# Side-chain requirements for a minibinder against a TIGR04076 family protein

The site on this bacterial TIGR04076 family protein poses a problem of mixed chemistry. Nonpolar side chains lie among small hydroxyl-bearing residues and glycine-containing loops with accessible backbone. A binder must cover the nonpolar surface without crowding it or leaving polar groups unpaired. All structures and binding effects described here come from computational prediction, not measurement.

Target sequence: MAKDPGIGYRVMATIIGAKGTCSAGHEVGESFEISCHNSGGLCGFFYHDIFPSLSTFQFGGSLPWWEGDTISLQCPDSDNLVTLKLERSERK

Starting design, an 85-residue minibinder: NNARDALRYFLIGQMVEAIKNYVEEHVDPDSDAEPLSDEQRQALRDHLRRQIDYVKGELRRQSVPELREMLRDQIRMMRETLRML

Computed backbone of the complex, before any changes:
Amino acid sequence: MAKDPGIGYRVMATIIGAKGTCSAGHEVGESFEISCHNSGGLCGFFYHDIFPSLSTFQFGGSLPWWEGDTISLQCPDSDNLVTLKLERSERK
Amino acid sequence: NNARDALRYFLIGQMVEAIKNYVEEHVDPDSDAEPLSDEQRQALRDHLRRQIDYVKGELRRQSVPELREMLRDQIRMMRETLRML
Repeated sequence: MAKDPGIGYRVMATIIGAKGTCSAGHEVGESFEISCHNSGGLCGFFYHDIFPSLSTFQFGGSLPWWEGDTISLQCPDSDNLVTLKLERSERK
Repeated sequence: NNARDALRYFLIGQMVEAIKNYVEEHVDPDSDAEPLSDEQRQALRDHLRRQIDYVKGELRRQSVPELREMLRDQIRMMRETLRML
């Protein structure tokens, strides 16, 4: 089990949408902590695809189409189209 | 292709800038941010060195001058960030 060194902001991931049955077994409503050091159990393909965005978000950055401290990201697999919500907050 | 590489490098650049701003905030004595622990500093160094190695690999294969400049800027910024840690 990878250790999380606690750098950047705390990020919570929630599965908020799925087109079909996710081959990785993700279900809508599933929630877990995620970071550059901890995939939280997210599908490896999805985690790999979002890693630069996750890293930017975790360290307090932003992209032009993001708003505030909550964002949405989608799995590139068009057959399953899993949608992930990320929320960042200060670590305790 | 050049368009796909440019988008990918833009995203990497945003990540690199976010990390730099985070580090600057947490090493600034005038900031309210909590100081970084030794473990956190080392994790950031390890992360940045890993990213520098990746970007160096891209630089070795990339021939387009504008894209090479993007990659060099990313390395420069990550090295500046390392100097603060």

The design meets the site with its first two helices. Each mutant is built from and compared with the parent sequence, the best design up to that point. Residues belong to the binder unless identified as the target's.

## 1. A18M

A18, in helix 1, rests against the target's T56. Predicted engagement of the target wanes sharply with A18M. The mutant has no reliably modeled binding mode, so its contacts cannot be read. Methionine may need more room than the close approach of this helix allows.

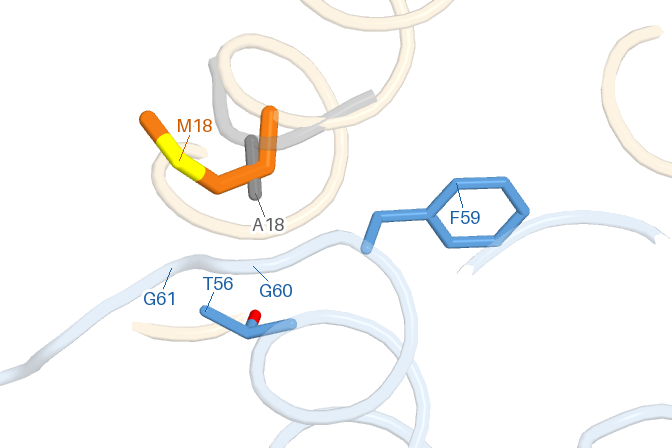
A18M beside target T56, F59, G60 and G61, with the old side chain gray, the new one orange and target residues blue. Dashes in these pictures mark polar contacts in a single prediction; a bond that most other predictions lack is treated as absent in the text.

## 2. A18Y

Tyrosine brings a phenol ring to the same alanine contact with target T56. The modeled complex suggests that A18Y loosens binding relative to the parent sequence. Placement on the target is again uncertain, and crowding is a plausible cause.

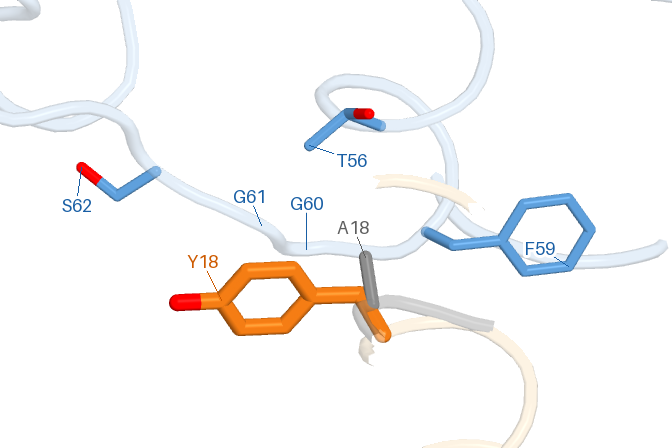
A18Y with target T56 and F59 through S62.

## 3. Q14N/L44R

Q14 in helix 1 touches target L63, while L44 in helix 2 lies against target I7 and F59. The computed binding call for Q14N/L44R is a large loss, and no dependable complex emerges. A charged arginine against two hydrophobic residues is a likely liability, but the shortened amide at position 14 may also contribute.

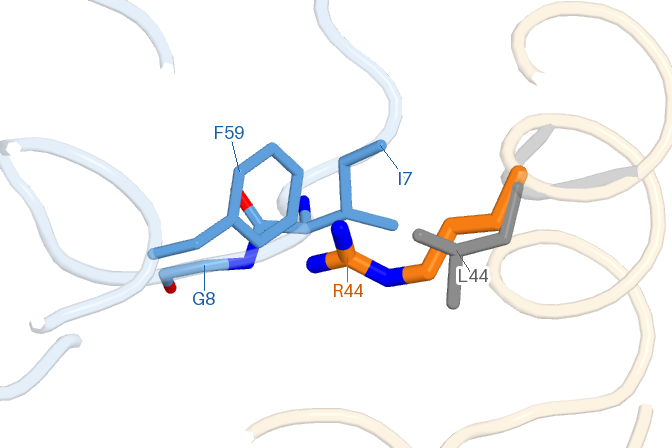
L44R near target I7, G8 and F59, with the mutant superimposed on the parent's pose.

## 4. Q14M

Methionine replaces the glutamine that contacts target L63. Computationally, the binder carrying Q14M binds comparably to the parent sequence, which is retained. M14 keeps the contact, suggesting that it depends on side-chain carbons more than on the amide.

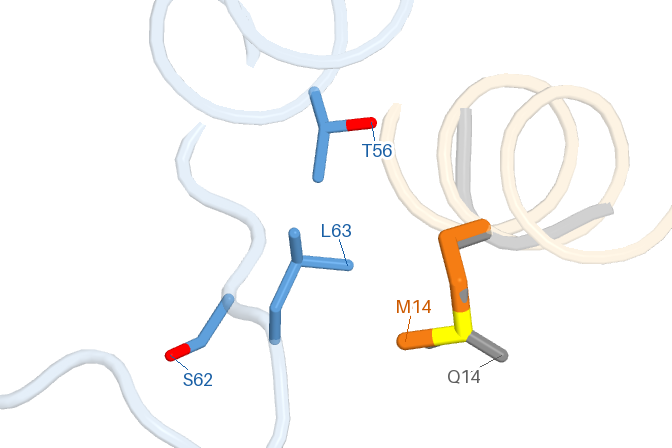
Q14M with target T56, S62 and L63.

## 5. Q14L

Leucine offers target L63 a branched hydrocarbon in place of Q14. Under Q14L, the interface is expected to become neither stronger nor weaker. L14 still meets target L63, while L11 reaches target P52 and H47 reaches target I7. These additions bring no evident benefit, and glutamine stays.

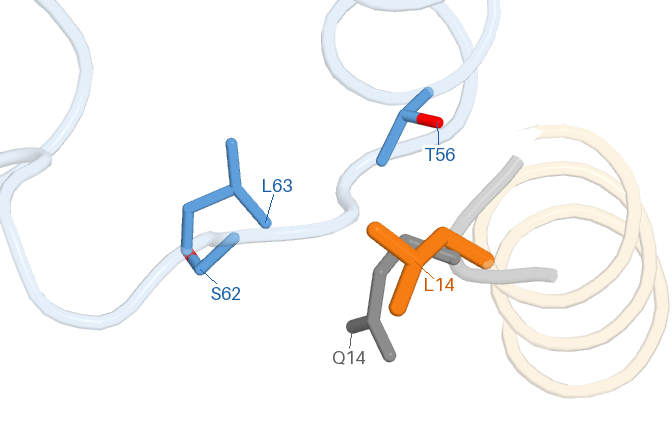
Q14L with target T56, S62 and L63.

## 6. L44I

L44, which lies against target I7 and F59, becomes its β-branched isomer. The predicted verdict on L44I is beneficial, and this mutant becomes the parent sequence. I44 keeps both partners. In helix 1, F10 gains contacts with target P64 and W65, and L11 also reaches that tryptophan. The altered branching may seat the whole binder more favorably while preserving a nonpolar match.

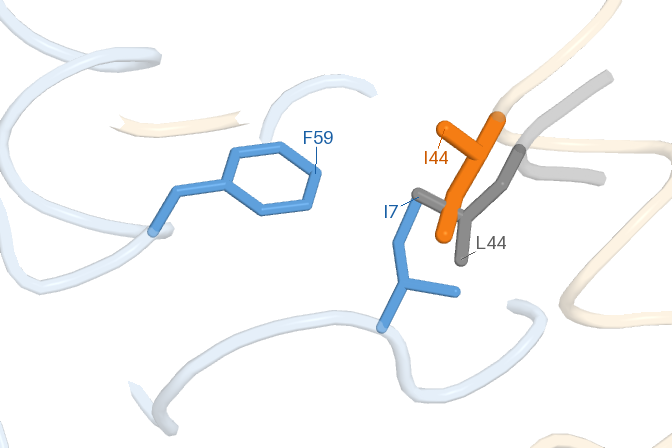
L44I with target I7 and F59.

## 7. F10R/A43I

F10 now covers target P64 and W65, and A43 in helix 2 touches target P5. Modeled engagement of the target declines with F10R/A43I. I43 contacts target P5 and I7, but R10 finds no lasting partner. L11 loses target W65, I44 loses target F59, and a hydrogen bond between H47 and target S55 disappears. Either removal of the ring or added bulk at position 43 could be responsible.

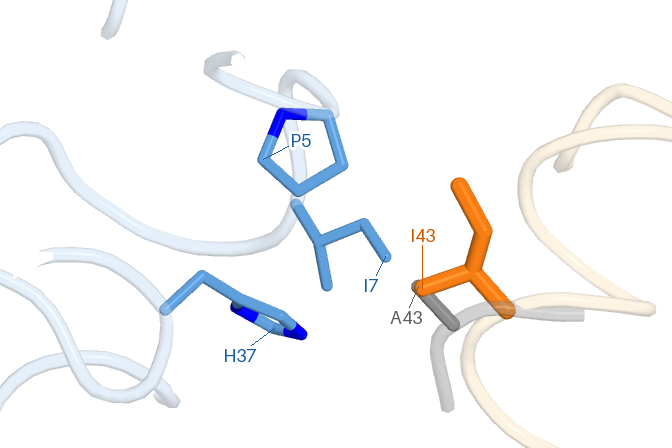
A43I with target P5, I7 and H37.

## 8. A18F

Phenylalanine replaces the alanine facing target T56. The modeled complex suggests that A18F weakens binding. F18 touches target T56 and G61, and I12 gains target P52, but F10 slips off target P64. The ring appears to be accommodated at the cost of packing elsewhere along helix 1.

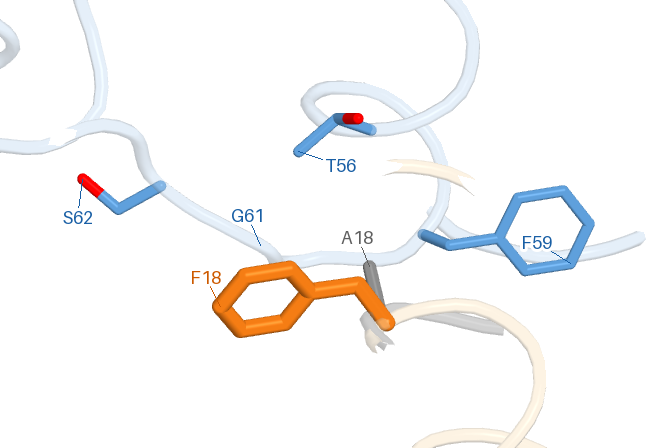
A18F with target T56, F59, G61 and S62.

## 9. H47F

In the parent sequence, H47 of helix 2 contacts target F51 and hydrogen-bonds to target S55. The computed binding call for H47F is a gain, and the mutation is carried forward. F47 lies against target C36 and F51. The hydrogen bond is given up, as are the contacts of L11 with target W65 and I44 with target F59. A nonpolar ring probably suits this cysteine and phenylalanine patch well enough to outweigh those losses.

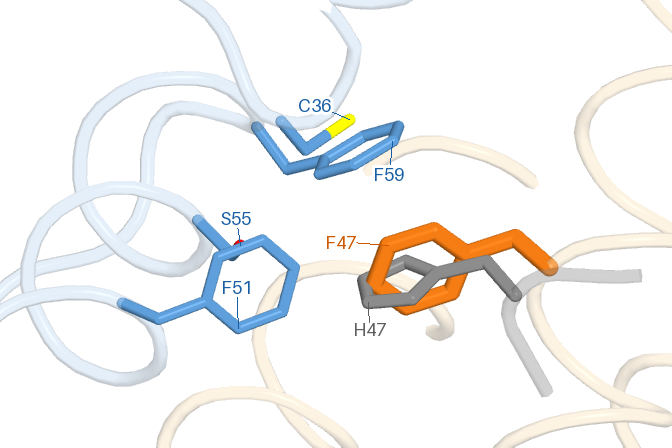
H47F with target C36, F51, S55 and F59.

## 10. Y22W/A43L

Y22 in helix 1 covers target G8 and F59 and hydrogen-bonds to the glycine's backbone. A43 touches target P5 and I7. Computationally, Y22W/A43L binds about as well as the parent sequence and is not adopted. W22 contacts target I7, G8 and F59 without the hydrogen bond, L43 keeps only target P5, and I12 reaches target P52. Broader ring packing may offset what is lost.

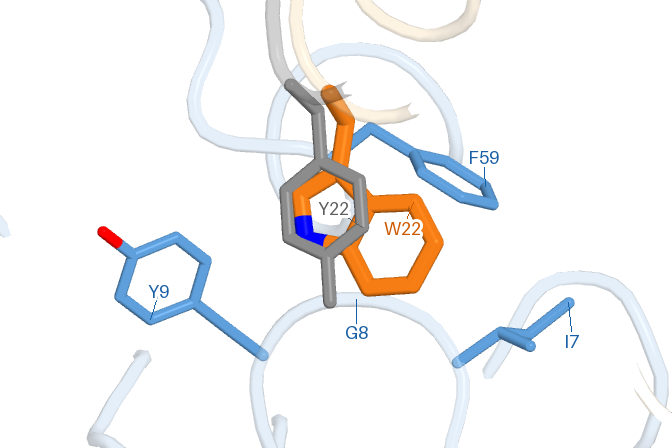
Y22W in the double mutant, with target I7, G8, Y9 and F59.

## 11. Y22E/Q40H

Both original residues hydrogen-bond to target backbone, Y22 at G8 and Q40, in helix 2, at G6. They also lie against target F59 and I7, respectively. Under Y22E/Q40H, the interface is expected to become much weaker. E22 only grazes target G8 and F59. H40 retains target I7 but bonds to the backbone of target P5 instead, and I12 gains target P52. Exchanging a ring for a carboxylate is plausibly costly, although the two effects are not separated.

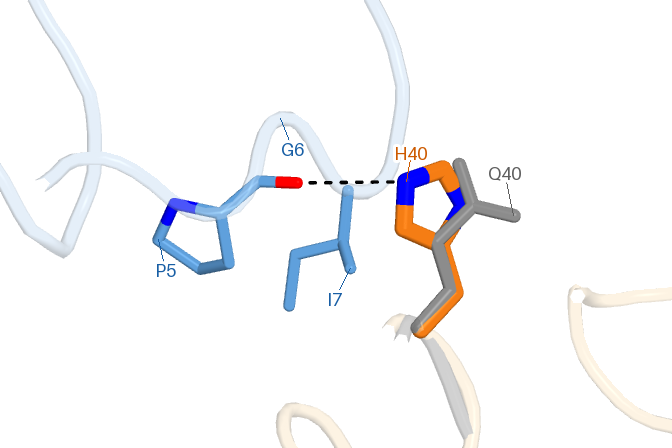
Q40H with target P5, G6 and I7.

## 12. F10Y/R50Y

F10 lies on target P64 and W65, whereas R50 in helix 2 just brushes target H37. The predicted verdict on F10Y/R50Y is inconsequential, and the parent sequence stands. Y10 makes only marginal contact with target L63, P64 and W65, and Y50 has no persistent partner. Close packing at position 10 therefore seems dispensable in this setting.

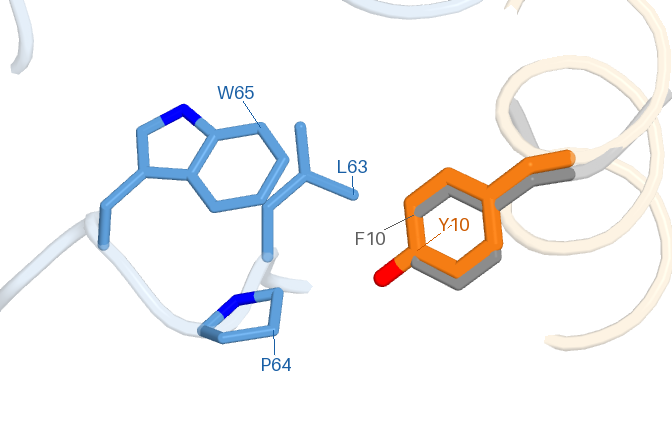
F10Y with target L63, P64 and W65.

## 13. A18E

Glutamate puts a negative charge where alanine meets target T56. Predicted engagement of the target falls steeply with A18E. E18 contacts target T56 and G61, I12 gains target P52, and M15 gains target F51 and P52, while F10 loses target P64. The added contacts do not compensate, perhaps because the side chain both crowds the site and partly buries an unpaired charge.

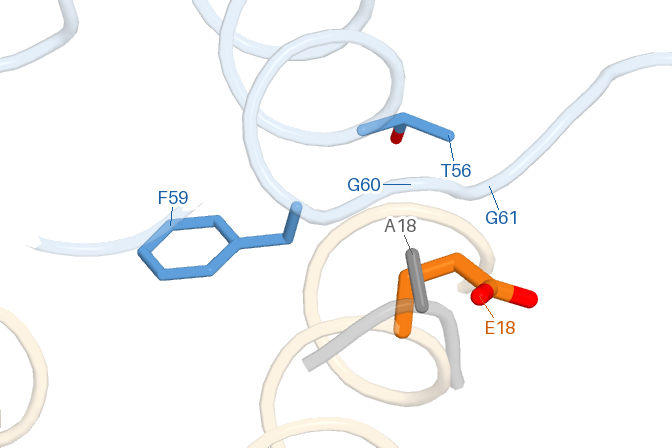
A18E with target T56, F59, G60 and G61.

## 14. Y22Q

Glutamine replaces the tyrosine that spans target G8 and F59 and bonds to the glycine's backbone. The modeled complex suggests that Y22Q greatly loosens binding. Q22 retains only target F59, which A18 now touches as well. Since tryptophan is tolerated without the hydrogen bond, the missing aromatic surface is the likelier cause.

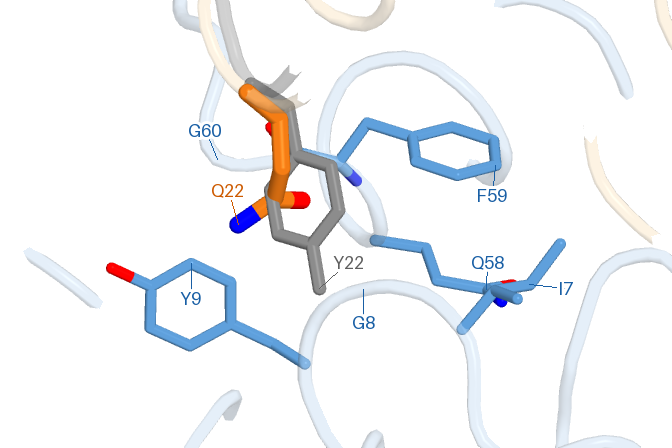
Y22Q with target I7 through Y9 and Q58 through G60.

## 15. F47Y/R50Y

F47 contacts target C36 and F51, and R50 scarcely reaches target H37. The computed binding call for F47Y/R50Y is a large loss. Y47 keeps target F51 and hydrogen-bonds to target S55 but leaves target C36, while Y50 makes no stable contact. R50Y also appears in the neutral mutant 12, so suspicion falls on the new hydroxyl at position 47. As with histidine, bonding to the serine seems a poor trade for nonpolar packing.

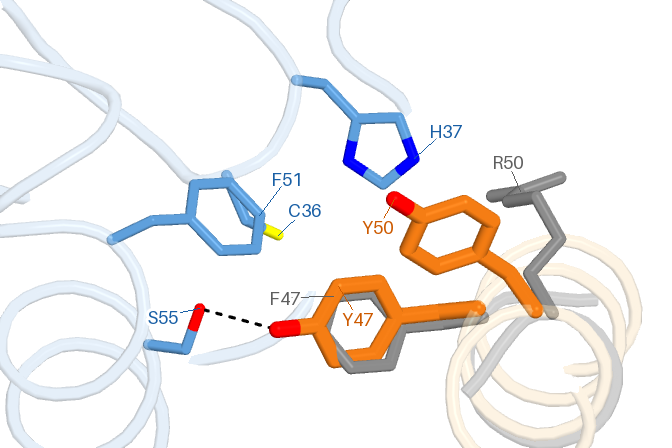
F47Y/R50Y with target C36, H37, F51 and S55.

## 16. A18N

Asparagine introduces a short polar amide at the alanine contact with target T56. Computationally, A18N binds far less favorably than the parent sequence, and its position on the target is unresolved. Every replacement so far exceeds alanine in size, which points to limited space. Size alone does not explain the ranking, however, because the two aromatic residues cost least.

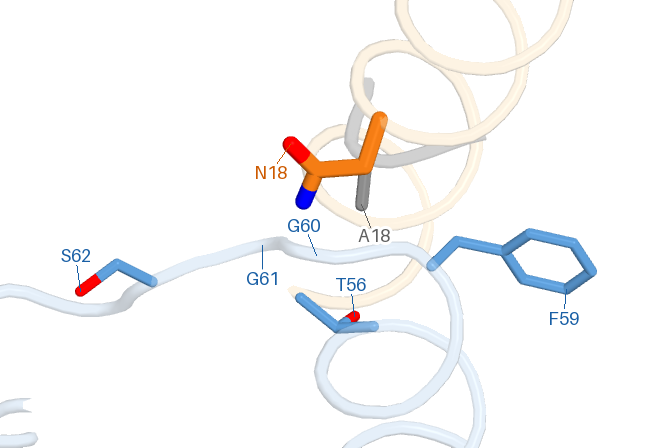
A18N with target T56 and F59 through S62.

## 17. Y22W

Tryptophan, this time alone, replaces the tyrosine that covers target G8 and F59 and bonds to the glycine's backbone. Under Y22W, the predicted interface is essentially as strong as before, and tyrosine is kept. W22 contacts target G8, Y9 and F59 but lacks the hydrogen bond. Either large ring apparently serves this surface.

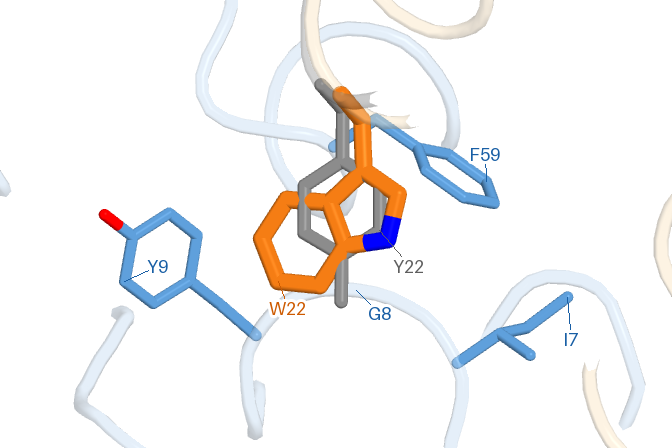
Y22W with target I7, G8, Y9 and F59.

## 18. Q14L/Q40S

Q14 touches target L63, while Q40 lies against target I7 and hydrogen-bonds to the backbone of target G6. The predicted verdict on Q14L/Q40S is strongly detrimental, with no trustworthy binding geometry. Q14L alone is neutral in an earlier parent, which implicates Q40S. Serine is probably too short to maintain either of glutamine's interactions.

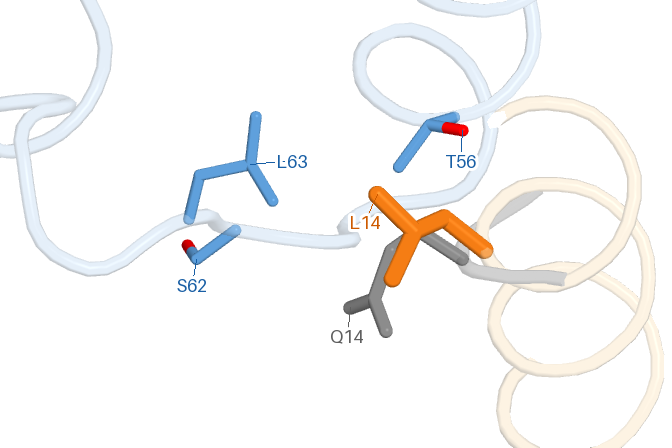
Q14L in the double mutant, with target T56, S62 and L63.

## 19. R8G/E34R

Neither R8 in helix 1 nor E34 in the following loop contacts the target consistently. Modeled engagement intensifies with R8G/E34R, which becomes the parent sequence. G8 of the binder still has no partner, but R34 hydrogen-bonds to the backbone of the target's C-terminal K92. That bond, and the removal of a negative charge nearby, may help, although neither mutation is tested alone.

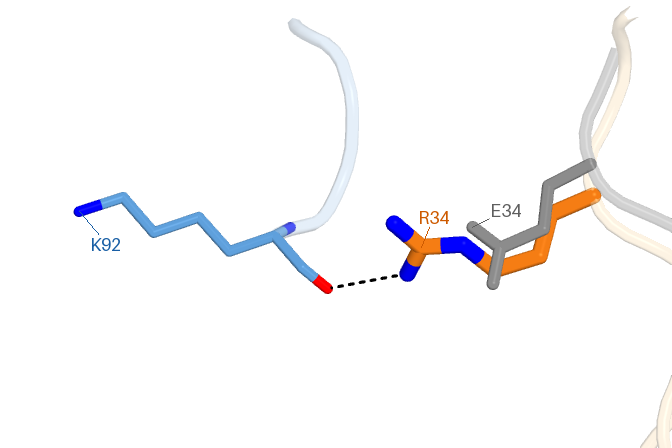
E34R with target K92.

## The resulting design

The best design carries R8G/E34R/L44I/H47F. Its interface is modeled with confidence, and its predicted binding is far better than that of the starting design.

Final sequence: NNARDALGYFLIGQMVEAIKNYVEEHVDPDSDARPLSDEQRQAIRDFLRRQIDYVKGELRRQSVPELREMLRDQIRMMRETLRML

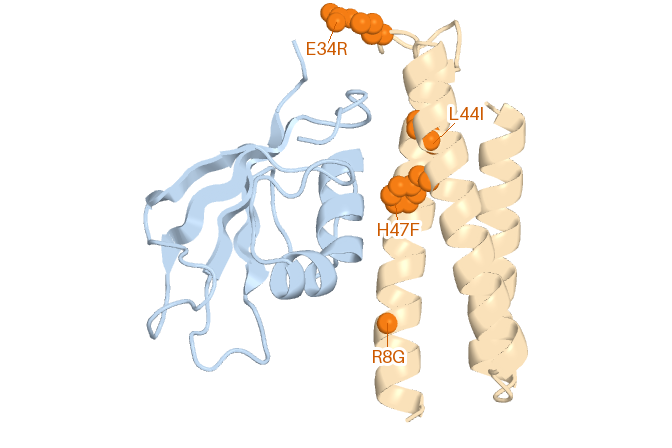
The whole final complex, with the target pale blue, the binder pale orange and side chains that differ from the start as orange spheres.

## What the predictions favor

In helix 1, the predictions favor alanine at position 18 against target T56, and tyrosine or tryptophan at position 22 over target G8 and F59. Position 14 accepts glutamine, methionine or leucine beside target L63. F10 covers target P64 and W65, although tyrosine is tolerated in a double mutant. L11, I12, M15 and I19 pack against target L63, P52, S55 and F59, respectively, with M15 also forming a backbone hydrogen bond to target T56. These four positions are not varied.

In helix 2, the favored residues are nonpolar where they meet hydrophobic surface: isoleucine at position 44 against target I7 and F59, and phenylalanine at position 47 against target C36 and F51. Enlarging A43 shows no benefit in the pairs tested. Polar residues suit the target's terminal loops, where Q40 reaches the backbone of target G6, R34 reaches that of target K92, and E39 forms a salt bridge with target K3.

The predictions argue against enlarging position 18, removing the ring at position 22 or using a polar ring at position 47. On the less direct evidence of double mutants, they also disfavor a short side chain at position 40 and a charge at position 44. Additional contacts or hydrogen bonds do not by themselves improve predicted binding.